The starting design was an antibody Fv that sat against a mostly helical face of its target, a DUF327 domain-containing protein from Bacillaceae. All structures and binding outcomes described here were predicted by computation, and none was measured.

Target sequence: MEINKIANSPPVSSGKKAAPPLSPSVSFAELAAREQEKLRHERLRQLADDIERQGKKLAESRTVDDLRRYKQLVRQLLDEAVNHGLKLTEQYGFHWSGRSRVYHIVKTIDQKLLDVTNAVLEHERPRVDLLQALGEIQGLIVNLYT

Starting design: VH: QVQLQESGPGLVKPSETLSLTCTVSGFSVTLYSVHWVRQAPGKGLEWLGVITSSLNTNYNTPFTSRLTISVDTSKNQFSLKLSSVTAADTAVYYCARSYIRAFDHWGQGTLVTVSS VL: EIVLTQSPDFQSVTPKEKVTITCRASQSVGEWLHWYQQKPDQSPKLLIKHATDLASGIPSRFSGSGSGTDFTLTINSLEAEDAATYYCQQSVSYPLTFGQGTKLEIK

Backbone model:
Amino acid sequence: MEINKIANSPPVSSGKKAAPPLSPSVSFAELAAREQEKLRHERLRQLADDIERQGKKLAESRTVDDLRRYKQLVRQLLDEAVNHGLKLTEQYGFHWSGRSRVYHIVKTIDQKLLDVTNAVLEHERPRVDLLQALGEIQGLIVNLYT
Amino acid sequence: QVQLQESGPGLVKPSETLSLTCTVSGFSVTLYSVHWVRQAPGKGLEWLGVITSSLNTNYNTPFTSRLTISVDTSKNQFSLKLSSVTAADTAVYYCARSYIRAFDHWGQGTLVTVSS
Amino acid sequence: EIVLTQSPDFQSVTPKEKVTITCRASQSVGEWLHWYQQKPDQSPKLLIKHATDLASGIPSRFSGSGSGTDFTLTINSLEAEDAATYYCQQSVSYPLTFGQGTKLEIK
């Protein structure tokens, strides 16, 4: 159930799965919570864009400084995605598969950061190895927030 | 490279406010959550609260009326204020950073004694 | 609030033996359980994150297992420096909570 659960996760196009139709009794607190959720989704999207830009910079430069910045951005996105996913699970009572999906993707990306590190630090490695590792991480990031 | 260090007065009088600072380096204070945890002498670990990267706070239930956690981004400093202290608040106080909800870096801790 | 109950509270152990510490949660925490080691007069140190993942710099004799409500920390060949207090901690919901601790001593 590990990797295939990611492909079978409920569609999360906006990051809001259990947004019921508004009722006449919807409170300002509920409306504020929905607005906060939109802002968190936009933050995740902005972090993903920053990671893609930094990844392209790292692929070109292959420097330790660009590697450090790339890893910082990726790890920040992973932390935000976990907090976002856990809040949705707690608030709306989603089944454990939602938690397992986010957790599995996050764990996989964190492990693949080692591949990026090795591709930068091992001078004999061709640039295509770095591009492949960066592309794999980028694809997994898209899966976190879509 | 990630470092956290607590500082503040080691002695606080009953009914006064305990005030601590956590100075951090090696990570962005606007991108990570920082927690406060305390440990009374000879006792276990007690979570006090968190300030998240989005500046939201959450406090452990017994402390909701007495605890304030804040951040000063220009100084890379987190602050803890605990009002109306008693001897039961005597403890070693830690700040810790969380990553994917695990406390991966901890300060050295600072002992605060509440005594007349 | 989620209560974590560790067992045993205290254990005196011979070097090179296998040590098992358990943590039981009052409700499911999924994989969001972490283990810390605290040596005397030191701050806690992360050993195991997310139930099973060895933290950076931690020797491979440490391992974690479990999910849901029942978790185990294993030390596969106890060394003298492993004398410490061990805590489990859940991070699935606020307030975050710790187990009461398990103190290991070396015979």

Binder residues are marked VH or VL and numbered sequentially along each chain, and unmarked residues belong to the target. In CDR-H3, VH Y99 lay against R75 and D79 and hydrogen-bonded to D110. VH I100 contacted V82 and V106 while its backbone bonded to D79, and VH R101 bonded to N83 and leaned on L86. Nearby, VH L31 and VH Y32 met Q76, and VH S53 bonded to E80. VL W32 covered V82, L86 and Y103. VL E31, VL H50 and VL D53 also gathered around Y103, with the aspartate forming a salt bridge to K107.

The first candidate carried VH S53T, adding a methyl group to the CDR-H2 serine that hydrogen-bonded to E80. It was expected to bind about as well as the starting design, which remained the current lead. Threonine made the same bond, suggesting that either hydroxyl could serve.

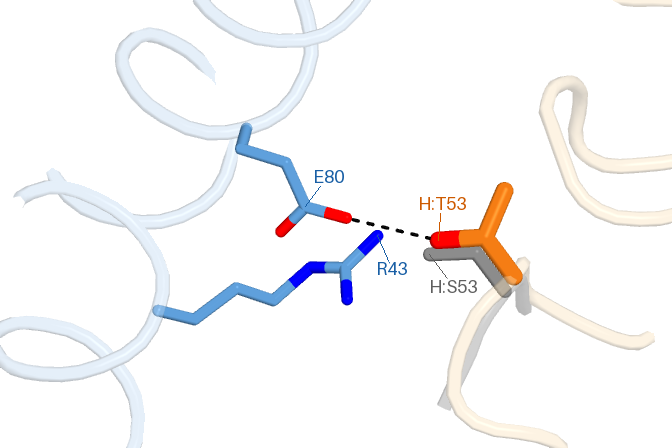
VH S53T beside target R43 and E80, with the old side chain in gray, the new one in orange and target residues in blue. In every panel, a dashed line is a polar contact in that particular model; the text counts only contacts that most of the models share.

VH L31G removed the CDR-H1 side chain that rested on Q76. This candidate was expected to be a stronger binder and became the current lead. Glycine only grazed Q76 and D79, while VH Y99 gained packing against D110. Leucine may have suited this polar patch poorly, or a more flexible backbone may have let neighboring residues settle.

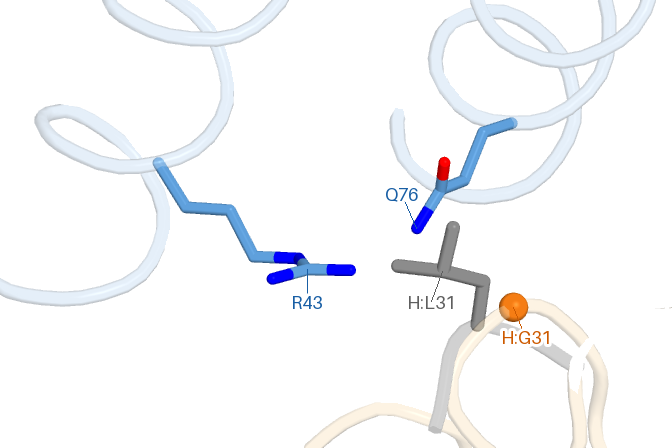
VH L31G with target R43 and Q76.

VL E31Y put an aromatic ring in place of a CDR-L1 glutamate that, in the current lead, merely brushed S100. The mutation was expected to make little difference and was not kept. Tyrosine made only glancing contact with Y103, apparently trading one marginal interaction for another.

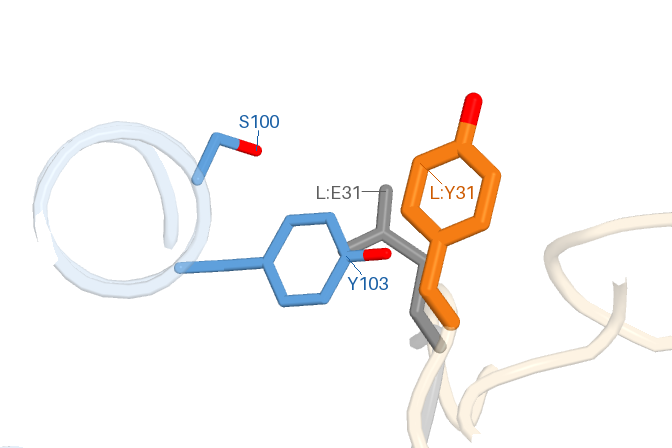
VL E31Y with target S100 and Y103.

VH Y99K replaced the tyrosine that lay across R75, D79 and D110 and hydrogen-bonded to the last of them. It was expected to hurt and was dropped. Lysine brought its positive charge close to R75, and the Fv shifted. VH Y32 gained contact with R75 and VH S33 bonded to D79 and N83, but VH I100 lost its hold on D79 and V82, and VH R101 its bond to N83. Repulsion and the missing ring probably both unsettled the loop.

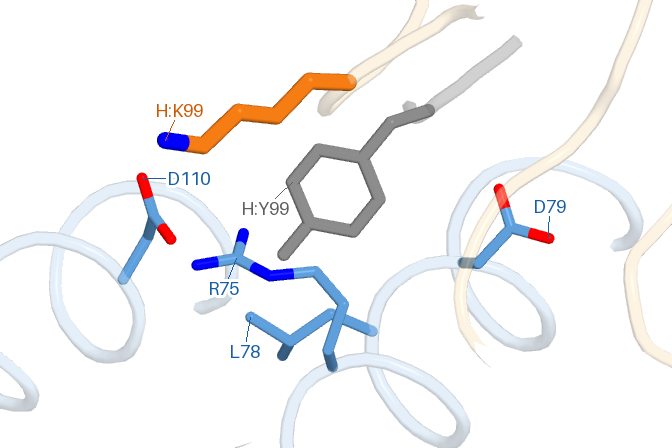
VH Y99K with target R75, L78, D79 and D110.

VH I100H changed the isoleucine that touched V82 and V106 and bonded through its backbone to D79. The candidate was expected to be a weaker binder and was set aside. In a shifted pose, histidine met L78, Y103 and V106 and hydrogen-bonded to D110. These contacts seemingly could not replace the fit of a branched aliphatic side chain against the valines.

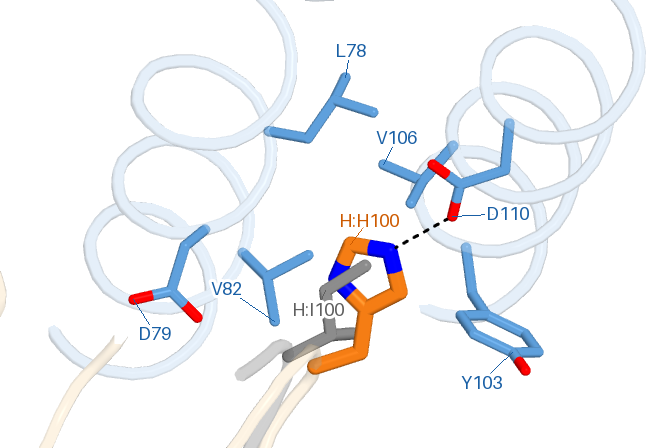
VH I100H with target L78, D79, V82, Y103, V106 and D110.

VL W32F reduced the size of the aromatic group covering V82, L86 and Y103. It was expected to help and joined VH L31G in the current lead. Phenylalanine touched the same residues, so the contacts alone did not explain the gain. The smaller, wholly nonpolar ring may have fitted the patch more comfortably.

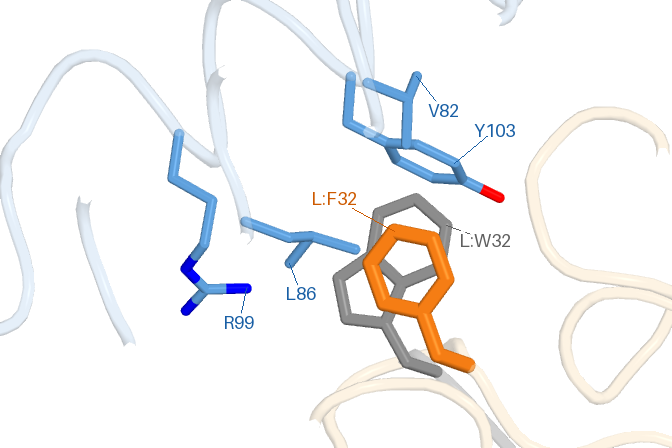
VL W32F with target V82, L86, R99 and Y103.

VH G26S added a side chain at a CDR-H1 position with no consistent target contact. Binding was expected to stay about the same, and the current lead kept glycine. Serine found no lasting partner either, probably because it lay too far from the target.

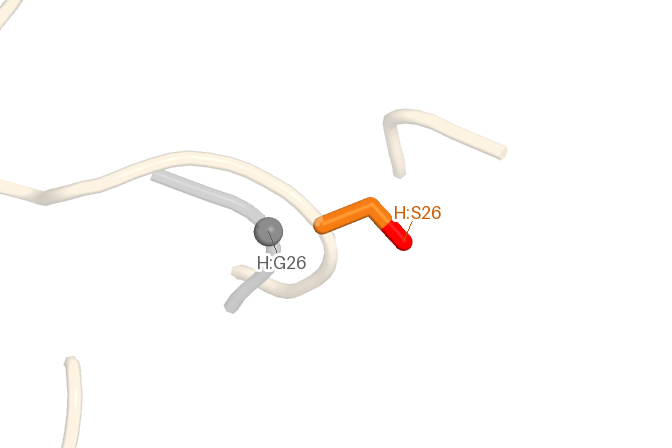
VH G26S, with no target residue near enough to be drawn.

VL S91R placed a long, charged side chain in CDR-L3, where serine had lightly touched L86. The candidate was expected to be a much weaker binder and was discarded. Its complex could not be modelled reliably, leaving no contacts to interpret. Crowding or a buried charge beside the hydrophobic patch was a plausible cause.

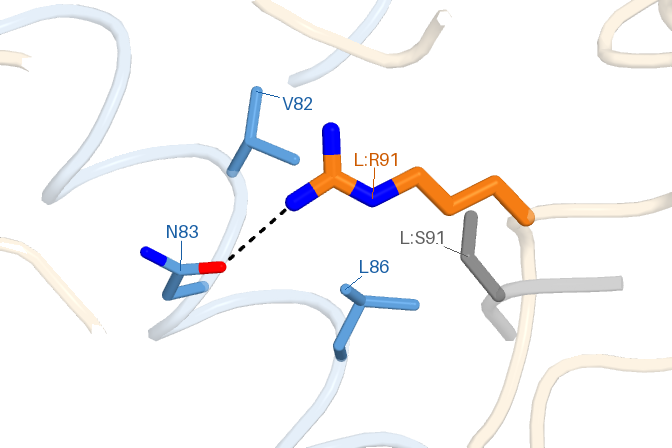
VL S91R with target V82, N83 and L86.

VL V92F enlarged the adjacent valine, which also just reached L86. This candidate was expected to be a stronger binder and became the current lead. Phenylalanine settled against both L86 and the loop residue W96, probably extending the hydrophobic interface across a gap that valine could not span.

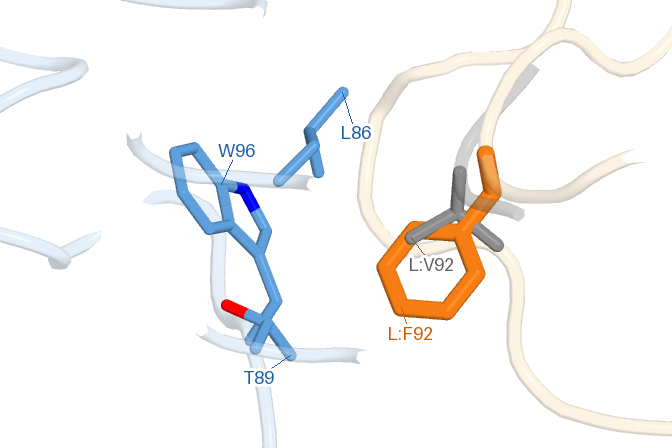
VL V92F with target L86, T89 and W96.

VL D53R reversed the charge of the CDR-L2 aspartate paired with K107. It was expected to hurt considerably and was not kept. Arginine formed a salt bridge with D110 and VL E31 paired with K107, while VL H50 lost the hydrogen bond it made to K107 in the current lead. The new ion pairs apparently could not make up for the disrupted arrangement around that lysine.

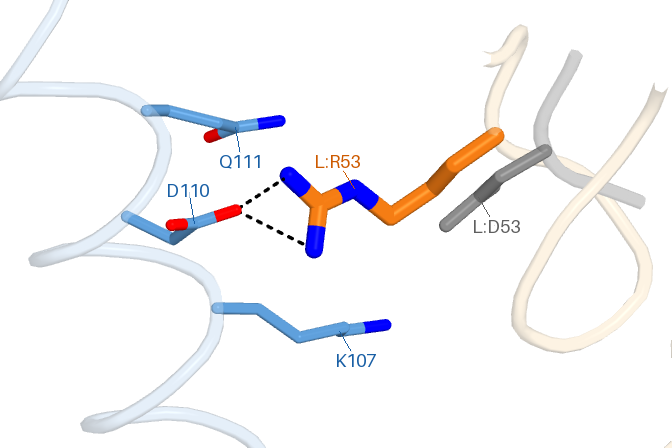
VL D53R with target K107, D110 and Q111.

VL E31S shortened a glutamate that by now rested on G98 and Y103 and hydrogen-bonded to the G98 backbone. The candidate was expected to be a weaker binder, so glutamate stayed. Serine scarcely reached Y103, and the bond from VL H50 to K107 disappeared. The side chain was probably too short to engage the target loop.

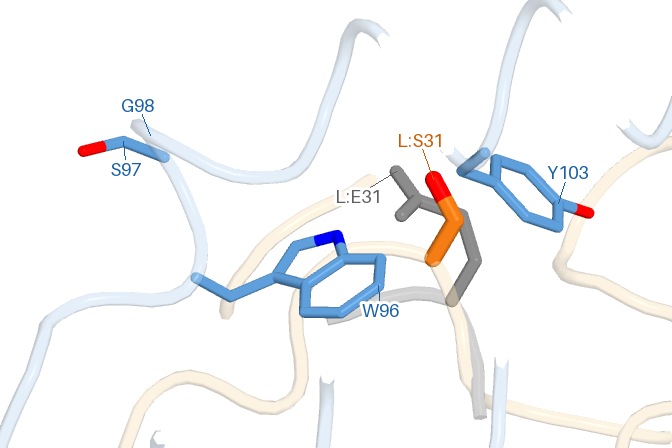
VL E31S with target W96, S97, G98 and Y103.

VH S28Y introduced a large ring where a CDR-H1 serine had skimmed Q72. It was expected to hurt and was dropped. Tyrosine did pack against Q72, but across the interface VL H50 lost its bond to K107. Bulk at one edge may have disturbed the fit at the other.

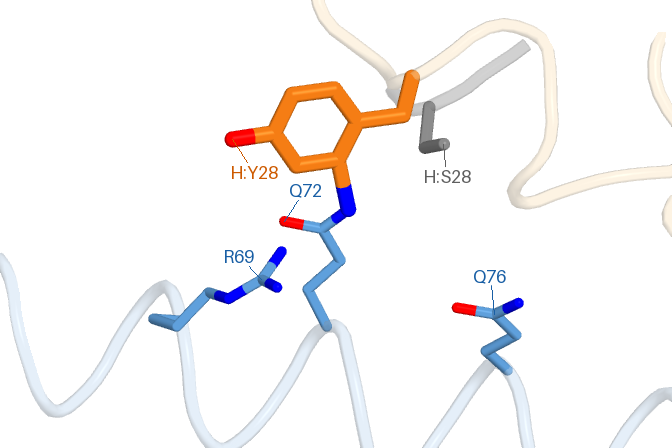
VH S28Y with target R69, Q72 and Q76.

VH R101G removed the side chain that bonded to N83 and leaned on L86. It was expected neither to help nor to hurt, and the current lead stood. Glycine hardly touched V82, and the pose moved. VH Y99 lost its packing on D79 and VH I100 its contacts with D79 and V82, while VH S28 gained packing and a hydrogen bond at Q72, and VH S33 bonded to D79. The gains in CDR-H1 may have offset the losses in CDR-H3.

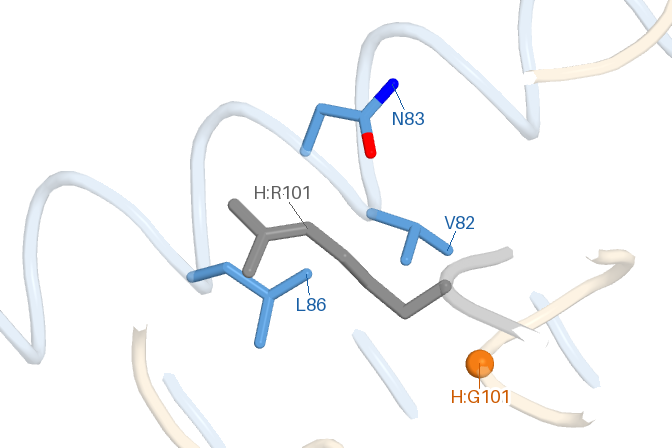
VH R101G with target V82, N83 and L86.

VH S33D put a carboxylate in place of a serine in faint contact with D79 and N83. The candidate was expected to be a much weaker binder and was set aside. The new aspartate sat close to D79, making charge repulsion the likely cause, and VL H50 lost its bond to K107.

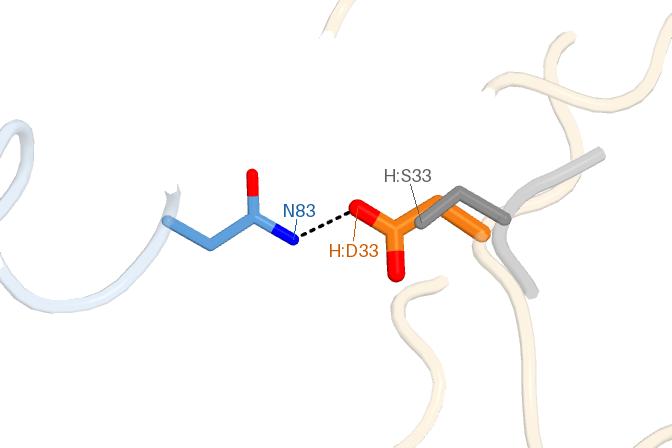
VH S33D with target N83.

VH Y99K was tried again with both VL phenylalanines in place, the tyrosine still spanning R75, D79 and D110. It was expected to hurt greatly and was discarded. Lysine formed a salt bridge with D110 but remained near R75. As the pose shifted, VH S28 bonded to Q72 and VH Y32 to R75, but VH I100 lost its bond to D79, and both it and VL F32 came off V82. A neutral ring seemed better suited to a site bordered by both charges.

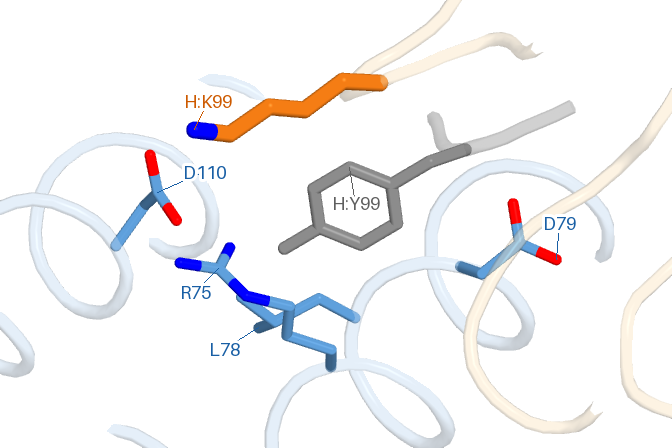
VH Y99K among target R75, L78, D79 and D110.

VL E31T substituted a short, branched residue for the glutamate that engaged G98 and Y103. The candidate was expected to be a weaker binder and was not kept. Threonine only brushed Y103, and VL H50 no longer bonded to K107. As with serine, the lost reach to G98 probably mattered, whereas the earlier tyrosine had replaced a glutamate not yet making that contact.

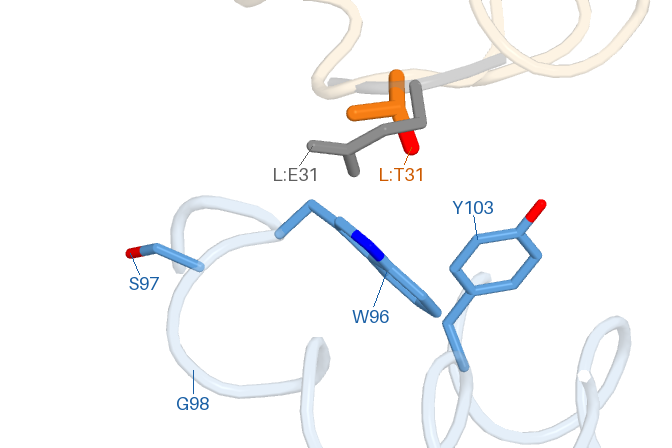
VL E31T with target W96, S97, G98 and Y103.

VL D53E added one methylene to the aspartate paired with K107. It was expected to hurt, and the current lead kept aspartate. Glutamate preserved the salt bridge, so the contacts offered no clear explanation, although the longer chain may have paid a price in strain or lost flexibility.

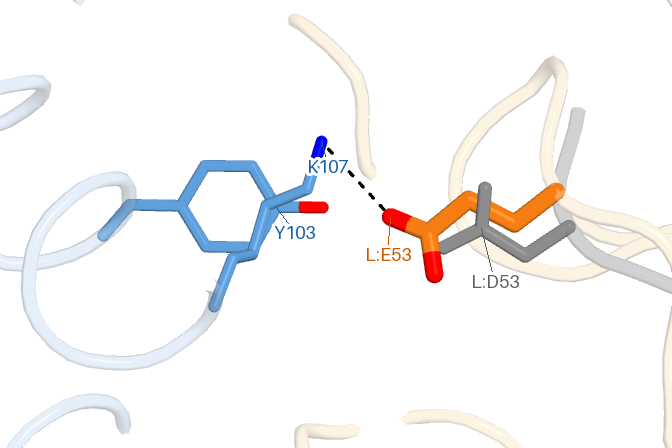
VL D53E with target Y103 and K107.

The best design overall combined VH L31G with VL W32F/V92F. It was expected to be a much stronger binder than the starting design, and its interface was predicted with confidence.

Final design: VH: QVQLQESGPGLVKPSETLSLTCTVSGFSVTGYSVHWVRQAPGKGLEWLGVITSSLNTNYNTPFTSRLTISVDTSKNQFSLKLSSVTAADTAVYYCARSYIRAFDHWGQGTLVTVSS VL: EIVLTQSPDFQSVTPKEKVTITCRASQSVGEFLHWYQQKPDQSPKLLIKHATDLASGIPSRFSGSGSGTDFTLTINSLEAEDAATYYCQQSFSYPLTFGQGTKLEIK

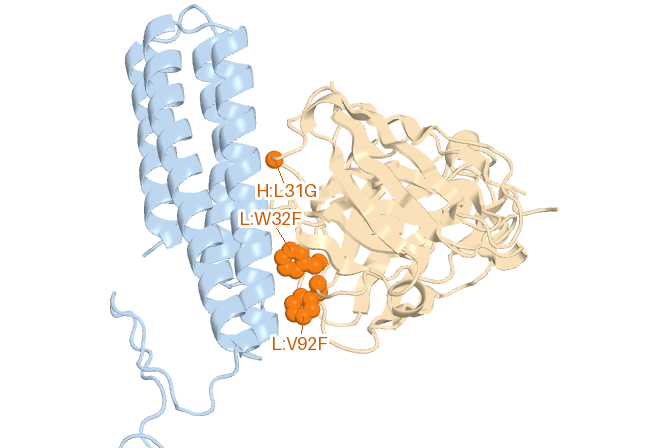
The whole final complex, with the target in pale blue, the binder in pale orange and the side chains that differ from the start as orange spheres.

Against this target, the predictions favored nonpolar rings over the patch formed by V82, L86, W96 and Y103, as supplied by VL F32 and VL F92. In CDR-H3 they favored a neutral, hydrogen-bonding aromatic at VH 99, between R75 and D110, and a branched aliphatic residue at VH 100, lying on V82 with its backbone bonded to D79. VH R101 contacted N83 and L86 but appeared dispensable. The preferred polar contacts seemed to depend on length as well as charge, with glutamate at VL 31 reaching the G98 backbone and aspartate at VL 53 holding K107 alongside VL H50.

The predictions also favored keeping VH 28, VH 31 and VL 91 small. They argued against lysine at VH 99 beside R75, an acid at VH 33 beside D79, and charge reversal at VL 53. A new salt bridge or packing contact was no assurance of stronger predicted binding when it came at the expense of contacts already in place.